The target, large ribosomal subunit protein uL10 from a Myxococcales bacterium (possibly a single domain of it), has the sequence: MDRAAKVGQVQELRDLLQGKESVVLTDYRGMSVQDMFNLRRACDKMNVGYRIVKNTLAKLAIVGTDYEVLAASLEGPVGWVYSADPVAPAKVLTDFIKECKHLEIKLGCLNGKVLEAADVEALSKLPSMDELRSQFLSVLSAPATKFVGVLAATPRDLVGVLAARQEALA

The starting binder, a 67-residue minibinder, has the sequence: DEVNDKDWDANEERFYRLYDEGDEEGVYRYALELFEAYFELMDENPALYDYASLIDRAFDVVEKYEQ

The predicted pose of the binder on its target:
């Protein structure tokens, strides 16, 4: 691969990571080709990006970014899992590992903070942005009868409940 | 059977040649052979990690073709 092609691949990765809230690094040794197709499909369903990147290019791409702290973990075969959603990568990976024990979480990064594998697993238990958006839209579509019940609460209580939870606020 | 287990620079050159020529079925079939070789050999041959970006592009090719 010549220098011009390497510069293009480095810039492509930098562009993909722009605007992302969370990144998780994985070790995919032991996975079959079918396992990898299944993982990429699972990521796509959750609007999560997945890339296999040569580590020397990845190290160049993260220089000067919040992800530079990940450079020490770029050893062996690394898959990059990333999203604008802070929890979606953790959720996809934790669910996928239940079906494929070969995939290992190496390290994560959320808003510039390094997360160990256990922290990534804990993060996976939170609602994703897509789950929160879906839950919120479901409340807005609820029958008017449920909404009338909510209006009996004080205005401050209503705002707090709508912001905090999926609860069926009719 | 055109993947050379000992010369991955040649494998990469062949992949991108087929890709650039627009041989959609040819690059698809070659990508499948690349996967089989990479995942079979990578556990015992760390030098193959240098070709991770080739393998990633090969996945994109196969996924587009099979849509």
């Amino acid at each position: 691969m010549d220098r011009a092609a390497k510069v293009g691949q480095v810039q492509e990765l930098r562009d993909l990571l722009q605007g992302k809230e969370s990144v998780v690094l994985t070790d995919y040794r032991g996975m079959s080709v079918q396992d990898m197709f299944n993982l990429r499909r699972a990521c796509d369903k959750m609007n999560v990006g997945y890339r296999i990147v040569k580590n020397t290019l990845a190290k160049l791409a993260i220089v000067g970014t919040d992800y530079e702290v990940l450079a020490a973990s770029l050893e062996g075969p690394v898959g990059w899992v990333y999203s604008a959603d802070p929890v979606a990568p953790a959720k996809v990976l934790t669910d996928f590992i239940k079906e494929c024990k070969h995939l290992e979480i190496k390290l994560g990064c959320l808003n510039g903070k390094v997360l160990e594998a256990a922290d990534v697993e804990a993060l996976s238990k939170l609602p994703s942005m897509d789950e929160l958006r879906s839950q919120f839209l479901s409340v807005l579509s609820a029958p008017a009868t449920k909404f009338v019940g909510v209006l009996a609460a004080t205005p401050r209580d209503l705002v707090g409940v709508l912001a905090a939870r999926q609860e069926a606020l009719a | 059977d055109e993947v050379n287990d000992k010369d991955w620079d040649a494998n990469e050159e062949r992949f991108y040649r087929l890709y650039d020529e627009g041989d959609e079925e040819g690059v698809y079939r070659y990508a499948l052979e690349l996967f089989e070789a990479y995942f079979e050999l990578m556990d015992e041959n760390p030098a193959l990690y240098d070709y991770a970006s080739l393998i990633d592009r090969a996945f994109d090719v196969v996924e587009k073709y099979e849509q």

The site combines a hydrophobic surface, formed by the target's Tyr28, Val33, Met36, Phe37, Ile52 and Pro77, with the basic residues Arg40, Arg51 and Lys54. The binder's second helix lies against the target's Tyr28 and the helix bearing Val33. Its third helix runs along the strand containing the target's Ile52, from Pro77 at one end of the site to Phe37 and Arg40 at the other. All structures and binding effects described here are computed, and none is measured.

The first trial changes Phe35 to Leu, Phe59 to Lys and Glu63 to Asp, and the predicted binding outlook is strongly negative. The binder's Phe59 originally rests among the target's Met36, Phe37, Arg40 and Ile52, whereas Lys turns to Met31 and Ser32. Leu35 gives up the target's Val33 and Phe37, Asp63 loses the salt bridge to its Arg40, and the whole binder shifts. A charge on a hydrophobic surface is a plausible cause, though the edits cannot be separated. The starting design stands.

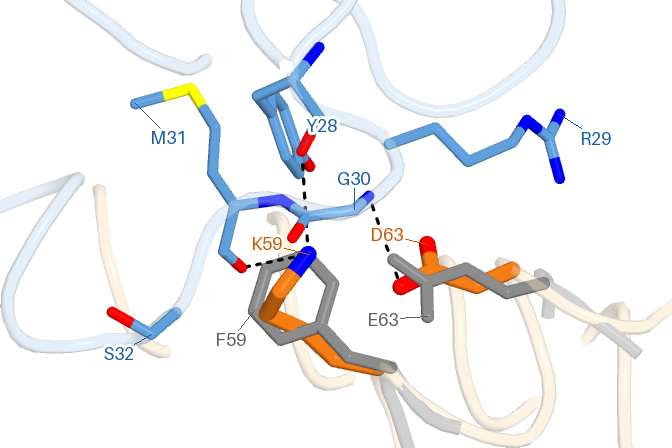
Phe59 to Lys and Glu63 to Asp near the target's Tyr28 to Ser32, with the old binder laid onto the new pose, old side chains in gray, new ones in orange and target residues in blue. Dashes in these pictures mark polar contacts in a single prediction; the description keeps to bonds found in a majority of the models.

Due to the next edit, Tyr38 to Ser, the modelled interaction is severely undermined. The binder's Tyr38 both lies against the target's Tyr28 and hydrogen bonds to it, and without it no reliable binding position emerges. Ser keeps a hydroxyl but presumably lacks the reach and ring surface for either role. The edit is dropped.

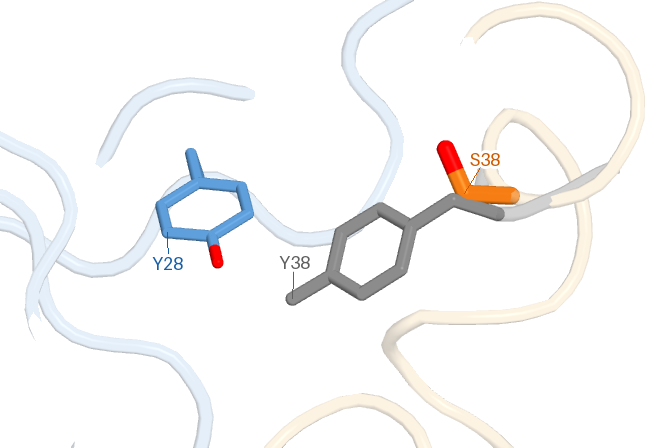
Tyr38 to Ser beside the target's Tyr28, with the variant laid onto the earlier design's pose.

With Glu13 changed to Ala, the predicted grip on the target neither tightens nor loosens appreciably. Neither side chain at this position in the binder's first helix makes lasting contact with the target, so the charge seems dispensable. The starting design is retained.

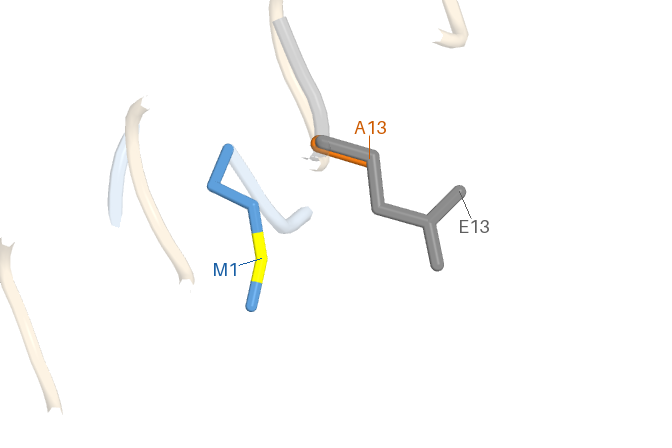
Glu13 to Ala, shown with the target's Met1.

For Asp1 to Ser, the computed outlook is likely positive. The binder's N-terminal residue has no persistent target contact in either form, so the contacts do not explain the gain. This variant becomes the best design so far.

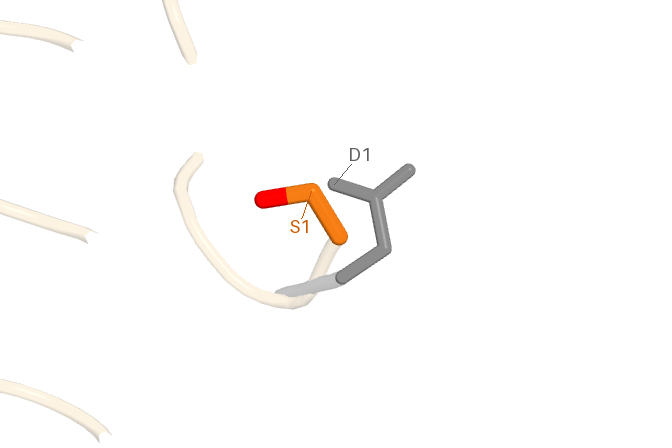
Asp1 to Ser, with no target residue near enough to draw.

Changing Tyr19 to Leu together with Ser53 to Asn is predicted to reinforce the interaction. In the third helix, Ser53 hydrogen bonds to the backbone of the target's Lys54. The longer Asn keeps that bond and also reaches the target's Gln9, touching it and forming a hydrogen bond, as two amides readily can. Elsewhere, the binder's Arg57 loses its salt bridge to the target's Glu12, and its Glu63 leaves the target's Phe37. Position 19, in the first helix, stays off the interface, which makes Asn53 the likelier contributor without proving it. Both edits are carried forward.

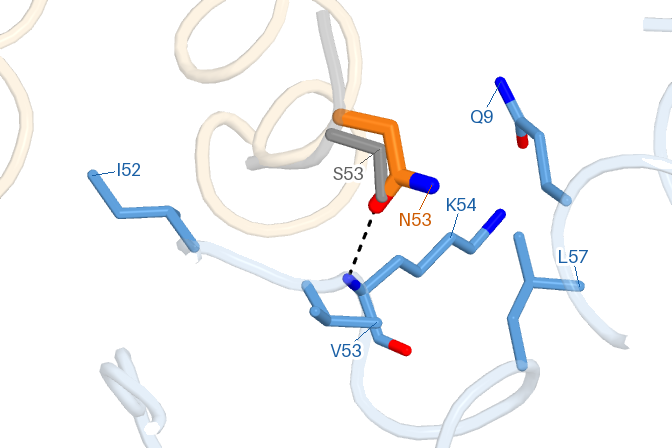
Ser53 to Asn among the target's Gln9, Ile52, Val53, Lys54 and Leu57.

The modelled grip of the Phe39 to Ile variant loosens relative to the best design so far. From the second helix, Phe39 spans the target's Tyr28, Val33 and Met36, but Ile reaches only Ser32 and Val33. A short, branched side chain appears unable to cover this patch, and small gains by other binder residues do not compensate. Phe39 stays.

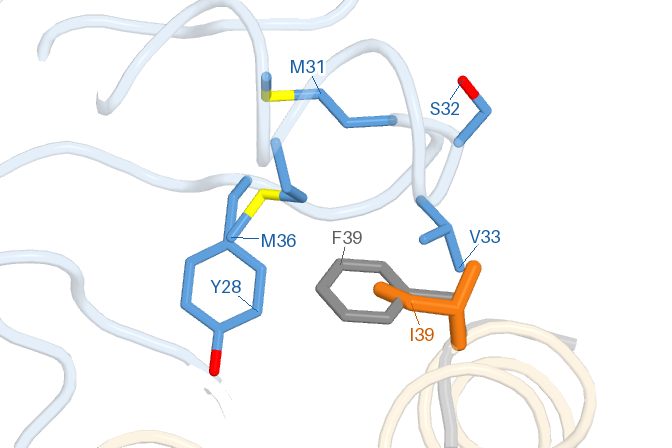
Phe39 to Ile near the target's Tyr28, Ser32, Val33 and Met36.

The predicted outlook for Ala31 to Gly is likely negative. Neither residue engages the target, and the variant even gains contacts elsewhere, so the interface offers no explanation. Gly generally destabilizes helices and may do so to the binder's second helix. The edit is not kept.

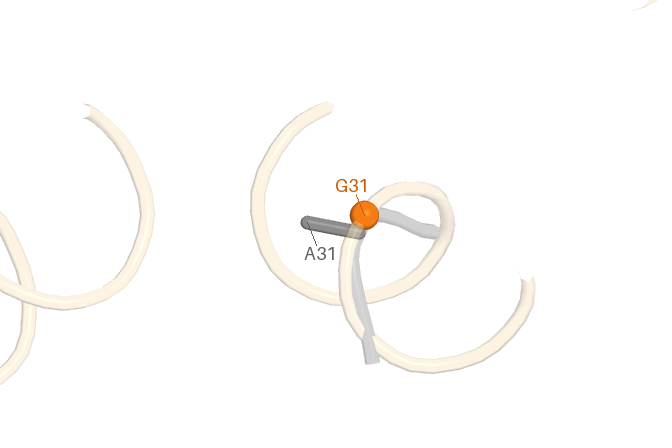
Ala31 to Gly, with no target residue within drawing range.

Due to Phe39 to Val, Asp56 to Arg and Phe59 to Tyr in combination, the computed interaction is badly undermined. The binder no longer settles in a credible position. Its Asp56 ordinarily forms salt bridges with the target's Arg40 and Arg51, which an Arg would be expected to repel. Val also shortens position 39, and Tyr brings a hydroxyl to the largely nonpolar surroundings of position 59. Any of these could contribute, and all are discarded.

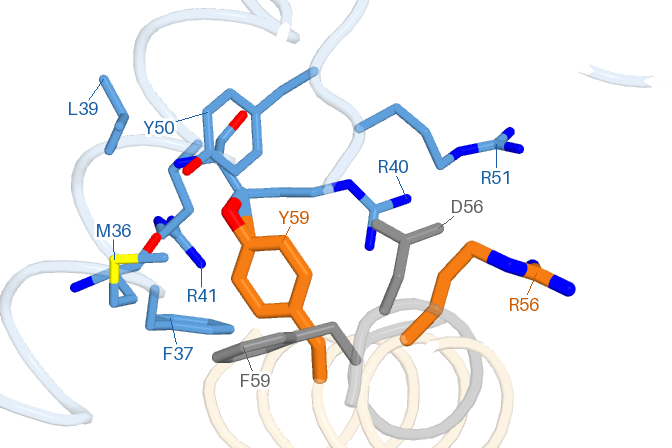
Phe59 to Tyr and Asp56 to Arg near the target's Met36, Phe37, Arg40 and Arg51.

When Tyr49 is changed to Asn, Val62 to Thr and Glu63 to Pro, the predicted grip loosens greatly, and again no dependable complex forms. The edits remove the ring that covers the target's Gly76 and Pro77, add polarity against its Phe37 and give up a salt bridge to its Arg40. Pro may also distort the third helix. The blame cannot be apportioned, and none is kept.

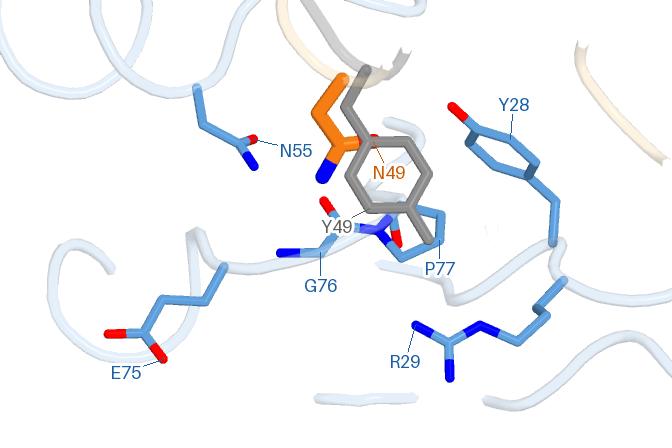
Tyr49 to Asn by the target's Tyr28, Gly76 and Pro77.

For Phe35 to Gly, Met42 to Val and Asp50 to Glu together, the computed outlook is likely neutral. Gly35 only grazes the target's Val33, and Val42 loses the hold of Met on its Tyr28 and Pro77. Glu50, however, turns a simple contact with the target's Lys54 into a salt bridge, and the binder's Leu32 meets the target's Phe37. Gains may offset losses here, and neither Phe35 nor Met42 seems indispensable. The best design so far is unchanged.

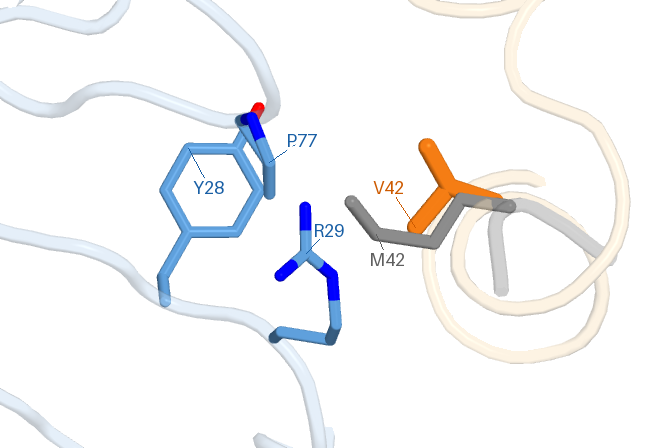
Met42 to Val near the target's Tyr28, Arg29 and Pro77.

Pairing Phe39 to Met with Asn53 to Ser undermines the predicted interaction. Met39 keeps the target's Tyr28 and Met36, exchanging Val33 for Met31. Ser53 still bonds to the backbone of the target's Lys54 but no longer reaches Gln9. That loss is a reasonable suspect, although this trial does not isolate it. The pair is set aside.

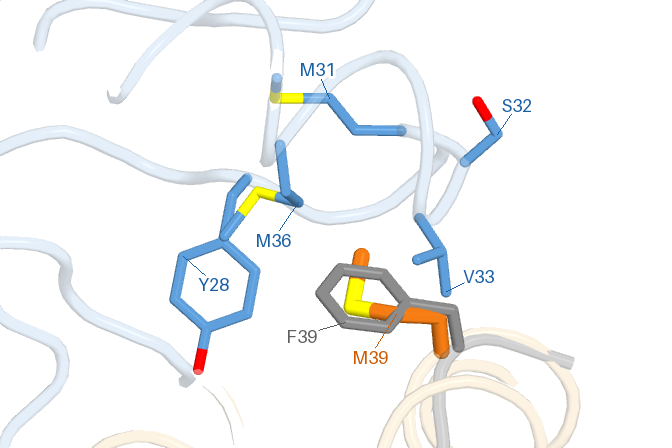
Phe39 to Met among the target's Tyr28, Met31, Val33 and Met36.

The modelled grip of the Met42 to Asp variant loosens sharply. Asp loses contact with the target's Tyr28 and Pro77, and the third helix also slips slightly in its contacts with the target's Val53 and Gln9. Since Val42 loses the same two partners in a roughly neutral variant, the extra cost may come from placing a charge beside these rings. Met42 is retained.

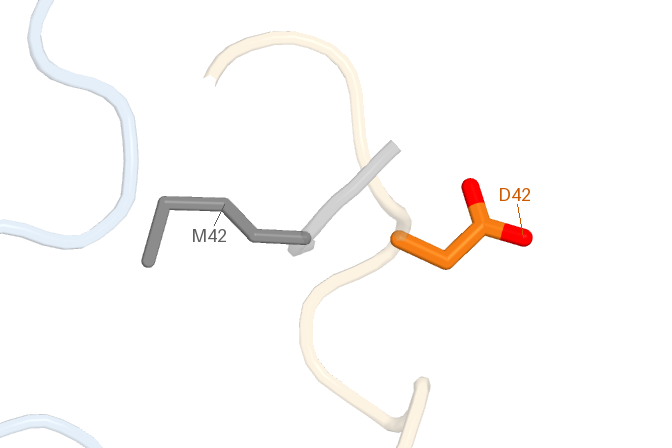
Met42 to Asp, with the old binder laid onto the new pose and no target residue near enough to draw.

The predicted outlook for Asp60 to Trp with Glu66 to Tyr is strongly negative. In the best design so far, Asp60 forms salt bridges with the target's Arg40 and Arg51, and Glu66 forms one with its Arg41. Trp merely brushes the target's Arg40, and Tyr finds no lasting partner. Aromatic bulk appears a poor substitute for negative charge on this basic surface, and neither edit is adopted.

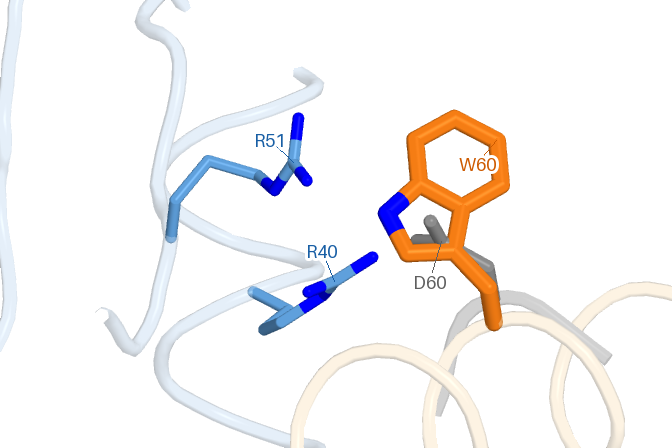
Asp60 to Trp beside the target's Arg40 and Arg51.

Due to Asn53 to Leu and Asp60 to Gln, the computed interaction is greatly weakened. Leu still touches the target's Gln9, but its side chain cannot hydrogen bond to that residue or to the backbone of Lys54. Gln60, polar but uncharged, forfeits the salt bridges to the target's Arg40 and Arg51. The binder's Asp50 and Ala52 lose contacts too, suggesting that these polar links help seat the third helix. Both edits are dropped.

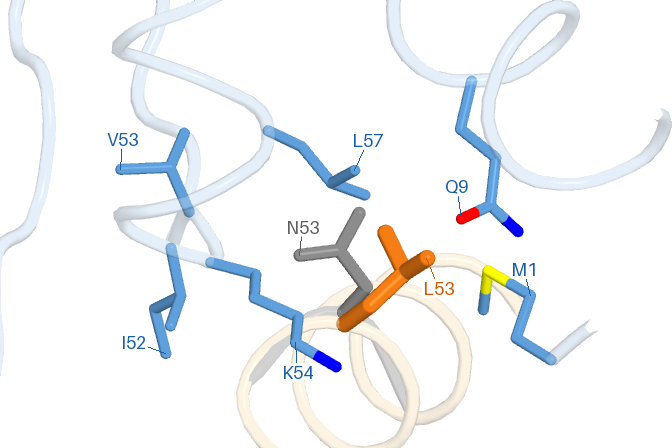
Asn53 to Leu among the target's Gln9, Ile52, Val53 and Lys54.

With Lys6 to Asp, Phe35 to Ile and Phe39 to Met, the predicted grip tightens. Met39 keeps the target's Tyr28, Val33 and Met36 and adds Met31, as suits a long, flexible nonpolar chain. Ile35 retains the target's Val33 but not Phe37, which the binder's Glu63 now touches again. Position 6, in a loop, makes no stable contact either way. Because Met39 also appears in an earlier variant that fares worse, the credit belongs to the combination, which becomes the best design so far.

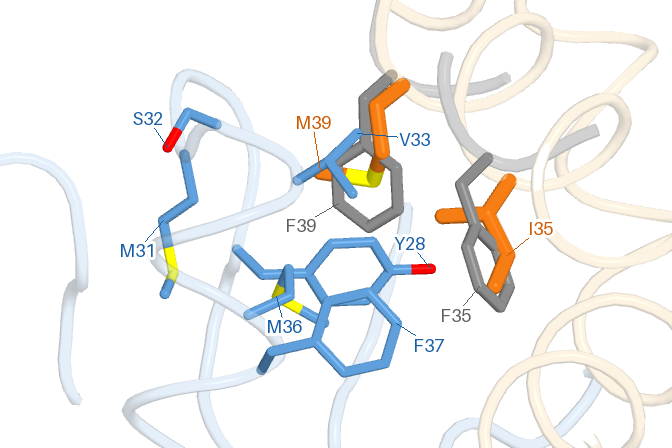
Phe39 to Met and Phe35 to Ile against the target's Tyr28, Met31, Val33, Met36 and Phe37.

For Asp6 to Lys, Tyr16 to Glu and Met42 to Glu, the modelled outlook is likely negative. Glu42 abandons the target's Tyr28 and Pro77 for Arg29, and the binder's Met39 loses that tyrosine as well. Position 16 gives up a faint contact with the target's Gln9, while position 6 remains off the interface. The result agrees with an acid being unsuitable at position 42, though the other edits may share the cost. None is carried forward.

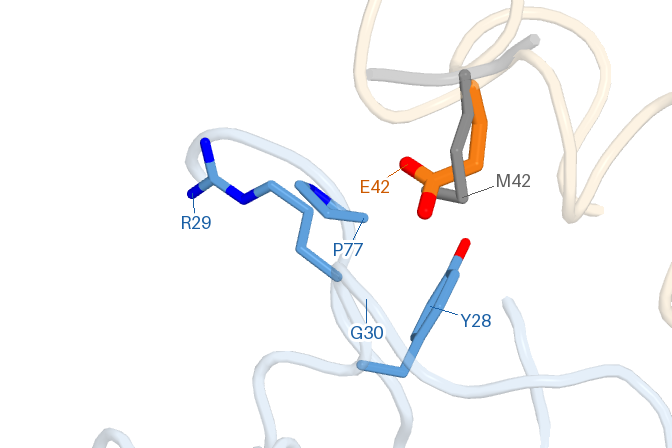
Met42 to Glu near the target's Tyr28, Arg29 and Pro77.

Changing Leu32 to Ala leaves the predicted interaction essentially undisturbed. Ala is too short to keep the contact that Leu makes from the second helix to the target's Phe37. That contact seems peripheral, perhaps because the third helix also covers the ring. Leu32 stays.

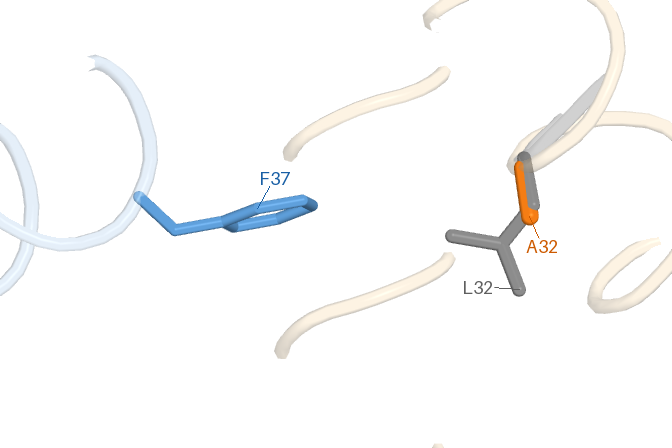
Leu32 to Ala beside the target's Phe37.

The computed grip of the Asp56 to Ile variant loosens drastically, and no trustworthy binding position remains. Asp56 pairs with the target's Arg40 and Arg51 and hydrogen bonds to the backbone of its Ile52. A nonpolar side chain can do neither. As a lone edit, this shows that the position matters in itself, probably because it needs a carboxylate, which the earlier Arg also lacks. Asp56 is retained.

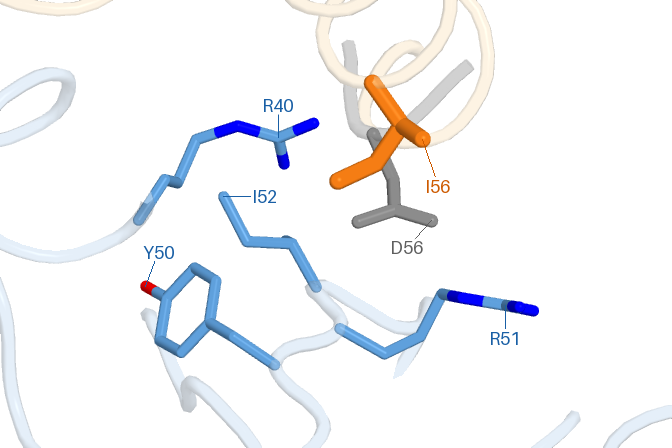
Asp56 to Ile among the target's Arg40, Tyr50, Arg51 and Ile52.

The best design overall carries Asp1 to Ser, Lys6 to Asp, Tyr19 to Leu, Phe35 to Ile, Phe39 to Met and Ser53 to Asn. It is predicted to bind far better than the starting design, with a confidently modelled interface, and its sequence is: SEVNDDDWDANEERFYRLLDEGDEEGVYRYALELIEAYMELMDENPALYDYANLIDRAFDVVEKYEQ

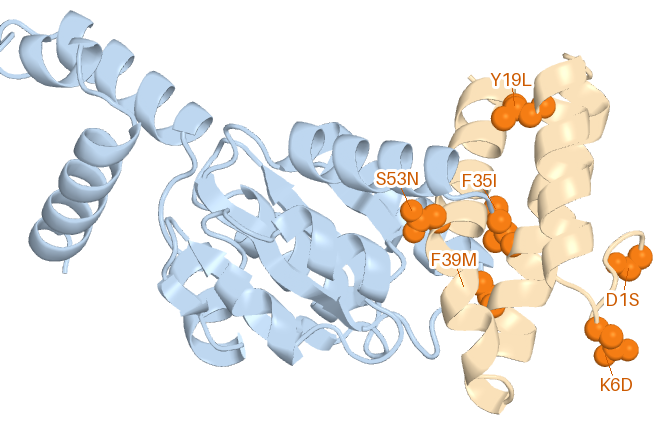
The final complex, with the target in pale blue, the binder in pale orange and the side chains that differ from the start as orange spheres.

Against this target, the predictions favor a binder that covers the hydrophobic surface and meets the neighbouring arginines with acids. The clearest preferences, each shown by a lone edit, are for Tyr38 against the target's Tyr28, for Asp56 between its Arg40 and Arg51, and for a far-reaching nonpolar residue, Phe or Met, at binder position 39. Position 42 favors Met over an acid, although Val is tolerated in one combination.

Evidence from combined edits is less certain. It supports Phe59 over the target's Met36, Phe37 and Ile52, acids at binder positions 60 and 63 facing the arginines, and Asn53 linking the target's Gln9 and the backbone of its Lys54. Tyr49 over the target's Pro77 and Val62 on its Phe37 also seem worth preserving, while binder positions 13, 32 and 35 appear more permissive. The predictions discourage charge against the hydrophobic surface, loss of the acids facing the arginines, short side chains at positions 38 and 39, and Gly at position 31, even though that residue makes no steady contact with the target.